The starting design was a 63-residue minibinder that lay against a largely helical, nonpolar face of its target, a DUF1972 domain-containing protein from Bacilli. All structures here were modeled, and the effects on binding are estimates that no experiment has checked.

Target sequence: MNNVFIIGCKGIPANYGGFETFTDNLITRRKSSSIQYYVTCMSNDKKKQEEFNYNGSLCKNIFVPSIGPAKAILYDTKSLKWALEMIDKKSLQHGYVYILGCTIGPLINLFKEKFKNRGFKVLLNPDGHEWKRDKWSYPVKVYLKLSEKSMVKSADVTICDSLSIKAYIENDYSKFNPKTTYIAYGSDIVDPKLNSKSKRVKEYLDICQLVWLTKNTSYENV

Starting design: MSKKELLKEIEFNFYGYLDRHPEIKEKFKKFLKDNGFPENLSPNVLKLLFIAFMIFEGYFDDD

The two are predicted to dock like this:
Amino acid sequence: MNNVFIIGCKGIPANYGGFETFTDNLITRRKSSSIQYYVTCMSNDKKKQEEFNYNGSLCKNIFVPSIGPAKAILYDTKSLKWALEMIDKKSLQHGYVYILGCTIGPLINLFKEKFKNRGFKVLLNPDGHEWKRDKWSYPVKVYLKLSEKSMVKSADVTICDSLSIKAYIENDYSKFNPKTTYIAYGSDIVDPKLNSKSKRVKEYLDICQLVWLTKNTSYENV
Amino acid sequence: MSKKELLKEIEFNFYGYLDRHPEIKEKFKKFLKDNGFPENLSPNVLKLLFIAFMIFEGYFDDD
């Protein structure tokens, strides 16, 4: 059984947003019974902190008060702490922590050691140049750039959702020799009239996800 | 001190808060050093790093 914690999406079922849609599709279209998913969901309601099942995945509502720009850092931190608690409670021996985005980079080394000690590898989706967005003040941009650097340095594998982001990570962070791969969000159905090809597209996505998880998160080198 | 009051202290009286809490100040300095953060960061960037540090240490936990 491969255990996969998905951290940093706002919730499932997906409302809007790339991380939420990706996570929902990954769980809902899962073809392998050898993967158990664990997903955190952000809650703005102190009374809504329960665990629940969604399409065979164990989900946890994480309450996060409105504290401005620190909200995402608090959410990801509480989510990672819950993942550690769940690993211990269920005596999970190995797996992956799949972190979506780069907001907790200043803390990642502290968490990486805790997950490594439990047989868990860290996977990163670095998003796309979040630190460049005009909506952020200059200090926030500096924070996010430092955070991205720390995340890429510490991750066992950086999983990019575009080839341009993969090239950026490999170029700007080459001194860390990051292990990178590319997995696009969603799949293209080439011909909707071909039912066997529709099956093959879904099987291909499952195989790519399973091969990607196995190939790019080598257990042999730990 | 409430979580909102703590955030206001960090935003408006950051160095004063550190001077009043030397044990926290020393832990924060170690956190910066251990994680390789540049020493010449502006106060506003340091405040954001300090907020992340304080979150990790549990100062914003519900308990």

The binder's fourth helix supplied most of the interface. Its N44, V45, L48 and L49 covered the target's P139, V140, V142 and Y143, while A52, I55 and F56 met the target's I73, L74, T77, L107, L110 and F111. The backbone of F56 also hydrogen-bonded to target K81.

Around this helix, binder F31, F37 and L41 lay across the target's P106, L107, L110 and L146. Binder L7 rested on target I67, and binder D62 formed a salt bridge with target K78. Mutations are given as binder positions, and each mutant was compared with the best design up to that point, called the parent sequence.

## Mutant 1: P38I

P38I was predicted to be harmful. Neither the proline nor the isoleucine made a lasting contact with the target, so the interface offered no direct explanation. Proline restricts the backbone, and here it may have helped shape the loop carrying binder F37 and L41. The starting design remained the parent sequence.

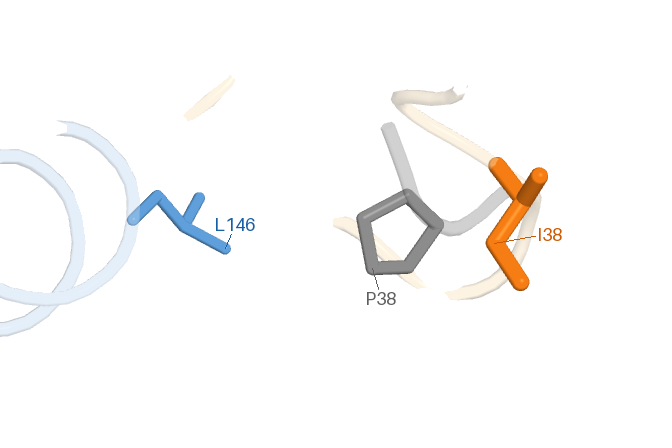
P38I is shown near target L146, with the old side chain in gray, the new one in orange and target residues in blue. Each close-up shows one of several predicted models, with close polar atoms joined by dashes; the text counts only contacts that most of the models share.

## Mutant 2: N35D/L48F/F60Y

With N35D/L48F/F60Y, predicted affinity decreased sharply, and the mutant could not be placed reliably on the target. In the parent sequence, L48 had nestled against target P139, V140 and Y143, whereas N35 only grazed target P106 and N109, and F60 grazed L74. A rigid phenyl ring may have fitted poorly at position 48, but the added charge or hydroxyl could also have been responsible. None of the mutations was kept.

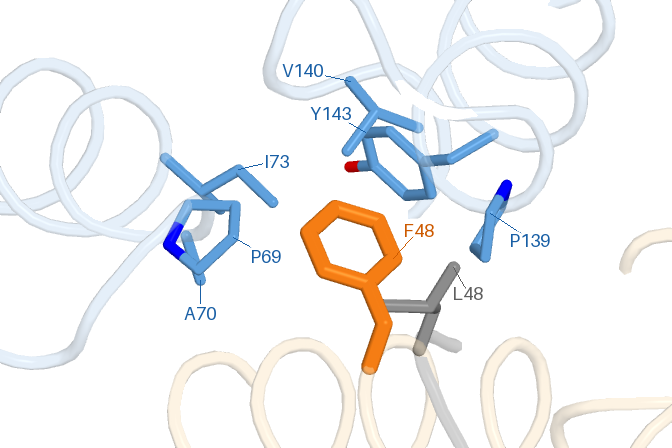
L48F is shown among target I73, P139, V140 and Y143.

## Mutant 3: L7D

L7D was predicted to be strongly deleterious and was discarded. The leucine, on the first helix, had packed against I67 in a target loop, and the aspartate lost that contact. A short, charged side chain is a poor partner for isoleucine, which suggested that this position needed to offer some nonpolar surface.

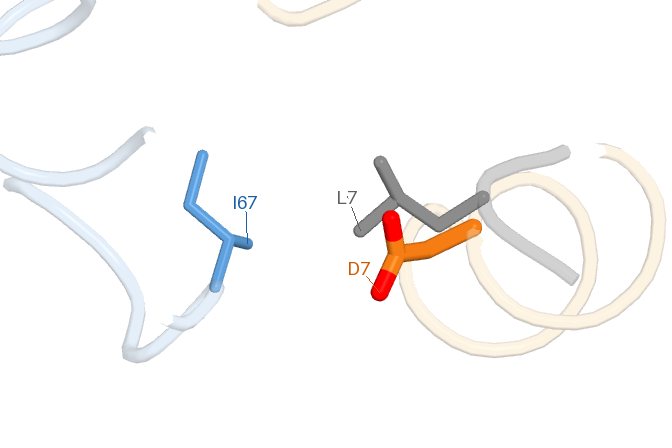
L7D is shown beside target I67.

## Mutant 4: N35S/F37L/L49K

Predicted affinity decreased for N35S/F37L/L49K. Serine brushed target P106 and N109 much as the asparagine had. Leucine at position 37 held on to target P106 but no longer reached L146, and lysine at 49 stayed on target Y143 but lost P106. Thinner coverage of this nonpolar patch was a plausible cause, although no single mutation could be blamed. The parent sequence stayed as it was.

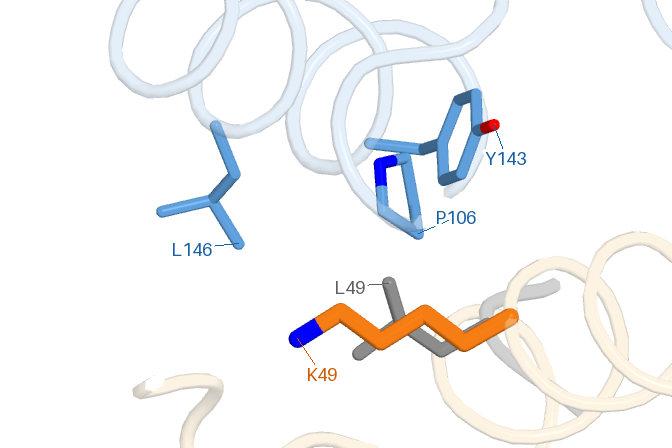
L49K is shown with target P106, Y143 and L146.

## Mutant 5: I51T

I51T was predicted to be beneficial. Isoleucine and threonine, on the fourth helix, both made only glancing contact with target A70, so the contacts did not account for the gain. A smaller, more polar residue may simply have suited a position that buried little against the target. This mutant became the parent sequence, in which binder A52 packed against target I73 as well as L107.

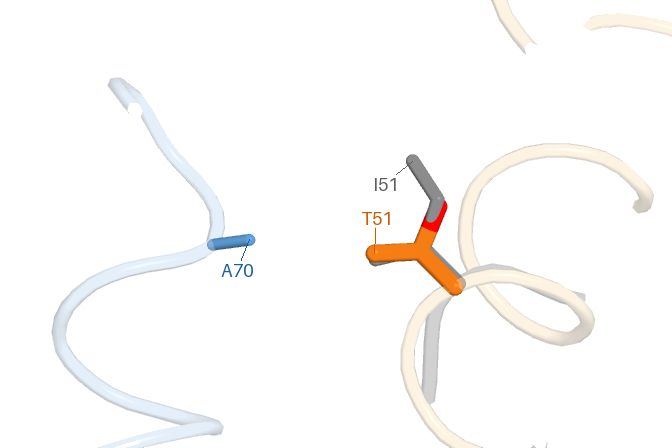
I51T is shown next to target A70.

## Mutant 6: L48M/A52Q/G58D

The combination L48M/A52Q/G58D was predicted to be very harmful, and modeling yielded no dependable complex. L48 had sat on target P139, V140 and Y143, A52 on I73 and L107, and G58 had just brushed K81. Glutamine would bring a longer, polar side chain into a nonpolar spot occupied by a methyl group. That was a possible cause, but so were the more flexible methionine and the loss of a loop glycine. The mutant was dropped.

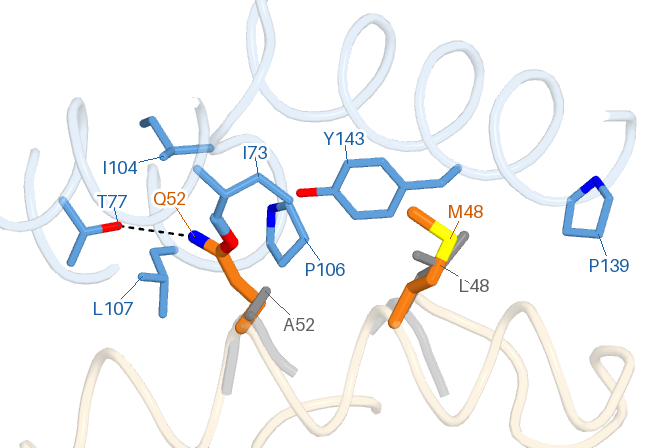
A52Q and L48M are shown with target I73, P106, L107, P139 and Y143.

## Mutant 7: V45I

V45I brought a large decrease in predicted affinity and was not retained. Isoleucine packed against target P139 and V142 just as valine had, so no lost contact explained the result. The valine may already have filled the available space, leaving an extra carbon to disturb how the fourth helix settled.

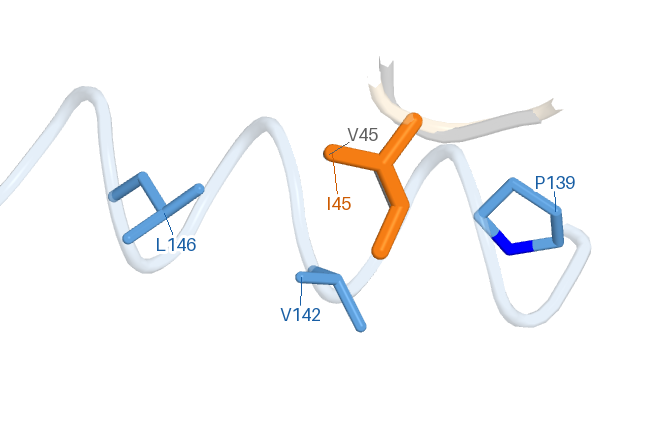
V45I is shown against target P139, V142 and L146.

## Mutant 8: F60V

F60V was predicted to be highly deleterious. The phenylalanine, in the binder's C-terminal loop, had only skimmed target L74, and valine made no steady contact at all. Binder A52 also lost its packing against target L107. These changes seemed modest for so large an effect, and the ring may have had an additional role in supporting the binder's own structure. F60 was kept.

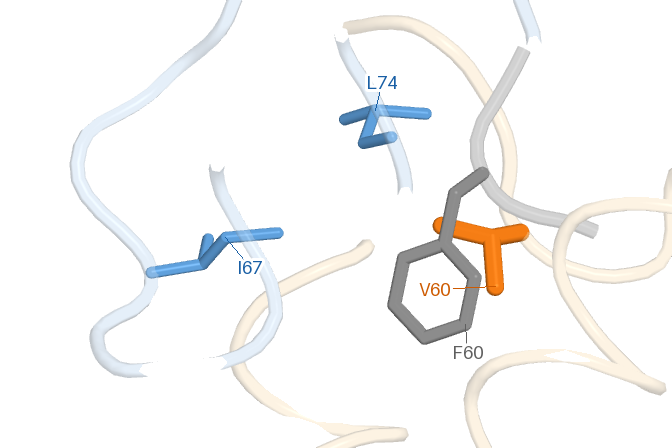
F60V is shown near target I67 and L74.

## Mutant 9: L7F

Predicted affinity fell steeply with L7F. Phenylalanine still packed against target I67, but binder A52 lost contact with target I73. The ring may have shifted the binder slightly without offering a new interaction in return. Nonpolar character alone was apparently insufficient at position 7, and the parent sequence kept its leucine.

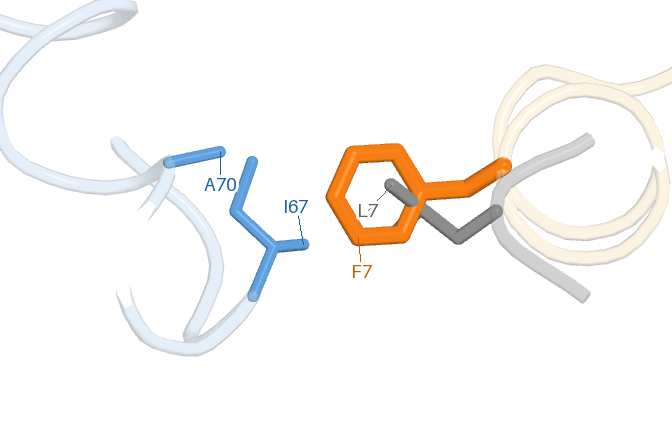
L7F is shown with target I67 and A70.

## Mutant 10: L48M/F60Y/D62E

L48M/F60Y/D62E was predicted to be severely harmful, with no credible binding arrangement. The mutations altered the L48 packing on target P139, V140 and Y143, the light F60 contact with L74, and the residue that paired with target K78. Each was chemically conservative, and glutamate even preserved the charge. L48M and F60Y had both appeared in earlier unfavorable combinations, but neither had been tested alone, so the cause remained open. The mutant was set aside.

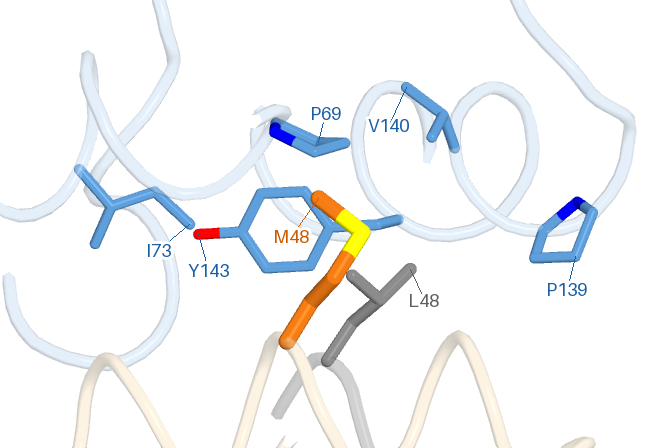
L48M is shown among target I73, P139, V140 and Y143.

## Mutant 11: F56Y

F56Y increased predicted affinity. Tyrosine preserved the ring packing against target L107, L110 and F111, along with the backbone hydrogen bond to K81. No new contact appeared to explain the improvement, though the hydroxyl may have been comfortable at the edge of the patch, near the target's lysines. The parent sequence now carried I51T/F56Y.

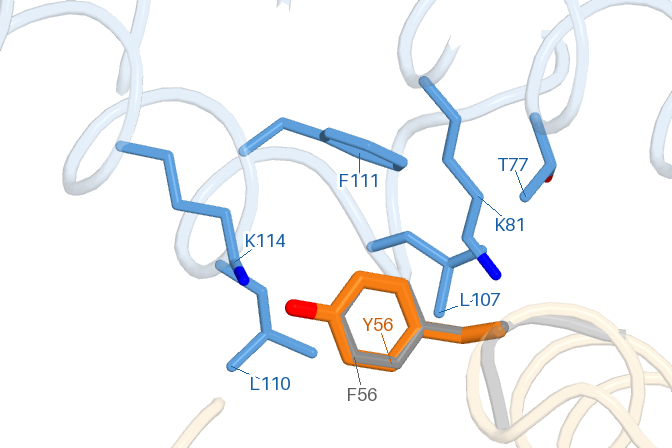
F56Y is shown with target K81, L107, L110, F111 and K114.

## Mutant 12: F37Y/V45F/I55W

For F37Y/V45F/I55W, the prediction was strongly deleterious, and no trustworthy placement emerged. F37 had lain on target P106, V45 on P139 and V142, and I55 on I73, L74 and T77. Every mutation enlarged a side chain that was already in contact, so crowding was a reasonable inference. It agreed with the V45I result, although the individual effects could not be separated. Nothing was carried forward.

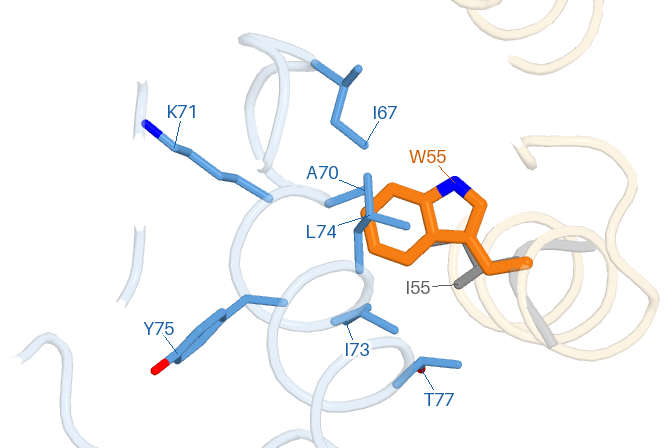
I55W, with the mutant laid onto the earlier design's pose, is shown near target I73, L74 and T77.

## Mutant 13: F53V

F53V was predicted to be neutral. Both side chains, on the fourth helix, made only marginal contact with target L107. Elsewhere, binder F31 lost its packing against target L107 and L110, and binder L48 lost P139, without an evident cost. The large ring at 53 therefore seemed dispensable, but removing it offered no advantage and the parent sequence was unchanged.

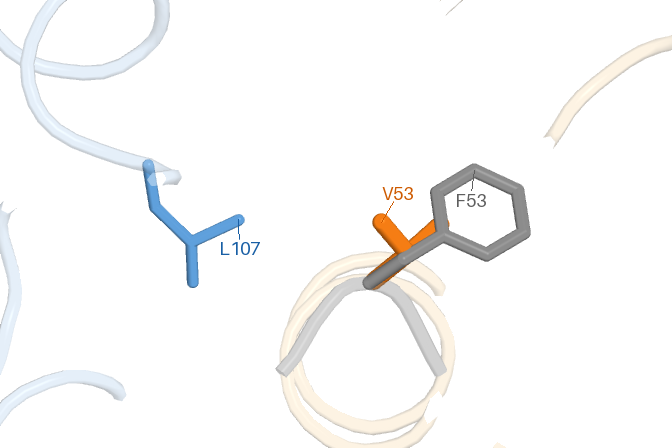
F53V is shown beside target L107.

## Mutant 14: F37M/L41V/L49E

Predicted affinity held roughly steady with F37M/L41V/L49E. Methionine kept target P106 and added L146, while the shorter valine largely withdrew from L146. Glutamate retained target Y143 but lost P106. Meanwhile, binder P38 gained packing on target L146, and binder A52 on P106. Neighboring residues thus appeared to compensate for the losses, keeping both target residues covered. The mutant was not adopted.

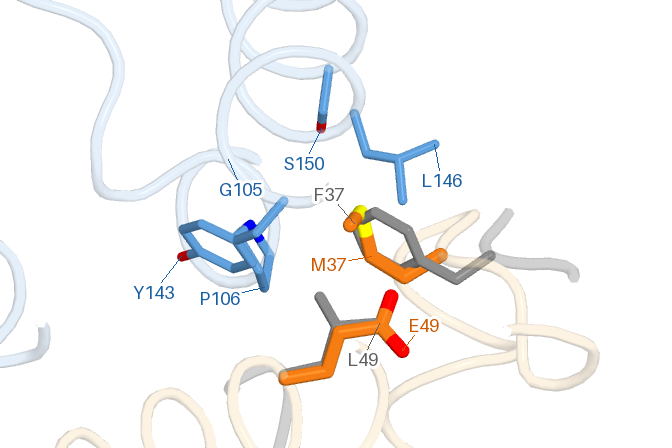
F37M and L49E are shown with target P106, Y143 and L146.

## Mutant 15: N35A

N35A was predicted to be harmless, though it brought no gain. The asparagine, on the third helix, had lightly touched target P106 and N109, and alanine kept only the slight contact with P106. Binder A52 also lost its packing on target L107. The amide seemed to contribute little in this parent sequence, which nevertheless retained N35.

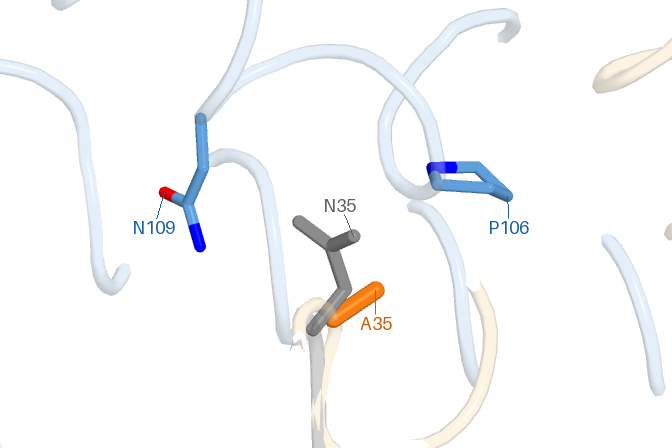
N35A is shown near target P106 and N109.

## Mutant 16: L7Y/F31L/N44D

L7Y/F31L/N44D was predicted to be helpful and became the parent sequence. Tyrosine kept the packing against target I67 and added a hydrogen bond to its backbone, which phenylalanine could not have supplied. Leucine at 31 retained target L110 but gave up P106 and L107, and aspartate at 44 rested on P139 as asparagine had. Binder A52 lost contact with target L107. The new hydrogen bond was an appealing explanation, but the gain could be credited only to the three mutations together.

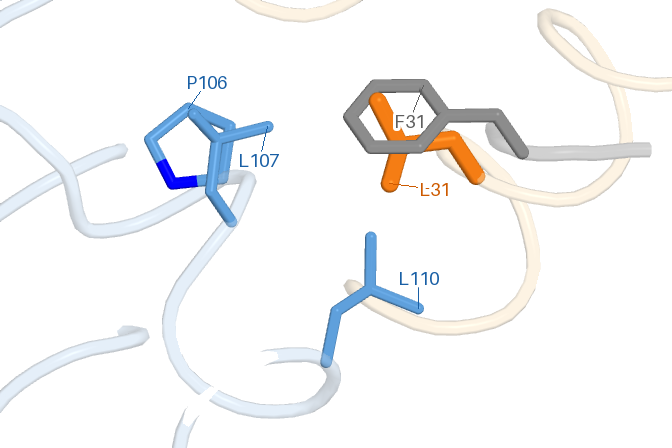
F31L is shown with target P106, L107 and L110.

## The final design

The best design overall was L7Y/F31L/N44D/I51T/F56Y. Its predicted binding was far better than that of the starting design, and its interface was modeled with confidence. In this complex, the unmutated binder N35 packed against target P106 and hydrogen-bonded to both the P106 backbone and target S150.

Final design: MSKKELYKEIEFNFYGYLDRHPEIKEKFKKLLKDNGFPENLSPDVLKLLFTAFMIYEGYFDDD

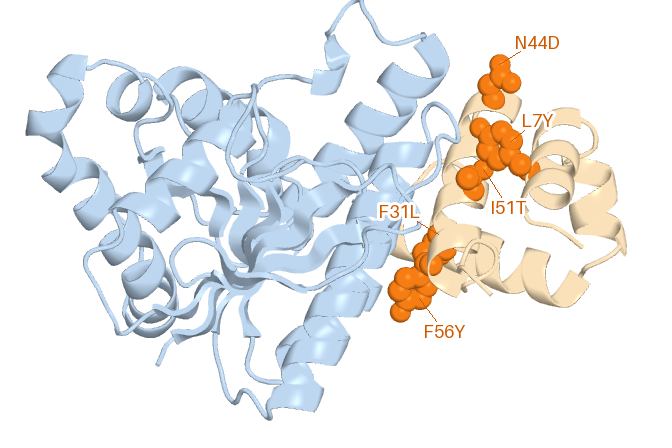
The whole final complex is shown with the target in pale blue, the binder in pale orange and the side chains that differ from the start as orange spheres.

## What the predictions favored

The predictions favored a closely fitted, mostly nonpolar fourth helix. It carried valine at 45 against target P139 and V142, leucine at 48 against V140 and Y143, alanine at 52 against I73, and isoleucine at 55 against I73, L74 and T77. Tyrosine was preferred to phenylalanine at 56, over target L107, L110 and F111. Binder positions 37, 41 and 49 shared the coverage of target P106 and L146, and some exchange among them was tolerated.

At the margins, the favored design had threonine at 51, an aspartate at 62 paired with target K78, and a tyrosine at 7 that both packed on and hydrogen-bonded to target I67. That tyrosine was supported only in combination with L31 and D44.

The predictions argued against extra bulk at 45, aspartate or phenylalanine at 7, and the P38I and F60V mutations, even though P38 and F60 made little or no contact with the target. Replacing L48, A52 or I55 also looked risky, but that evidence came entirely from combined mutations.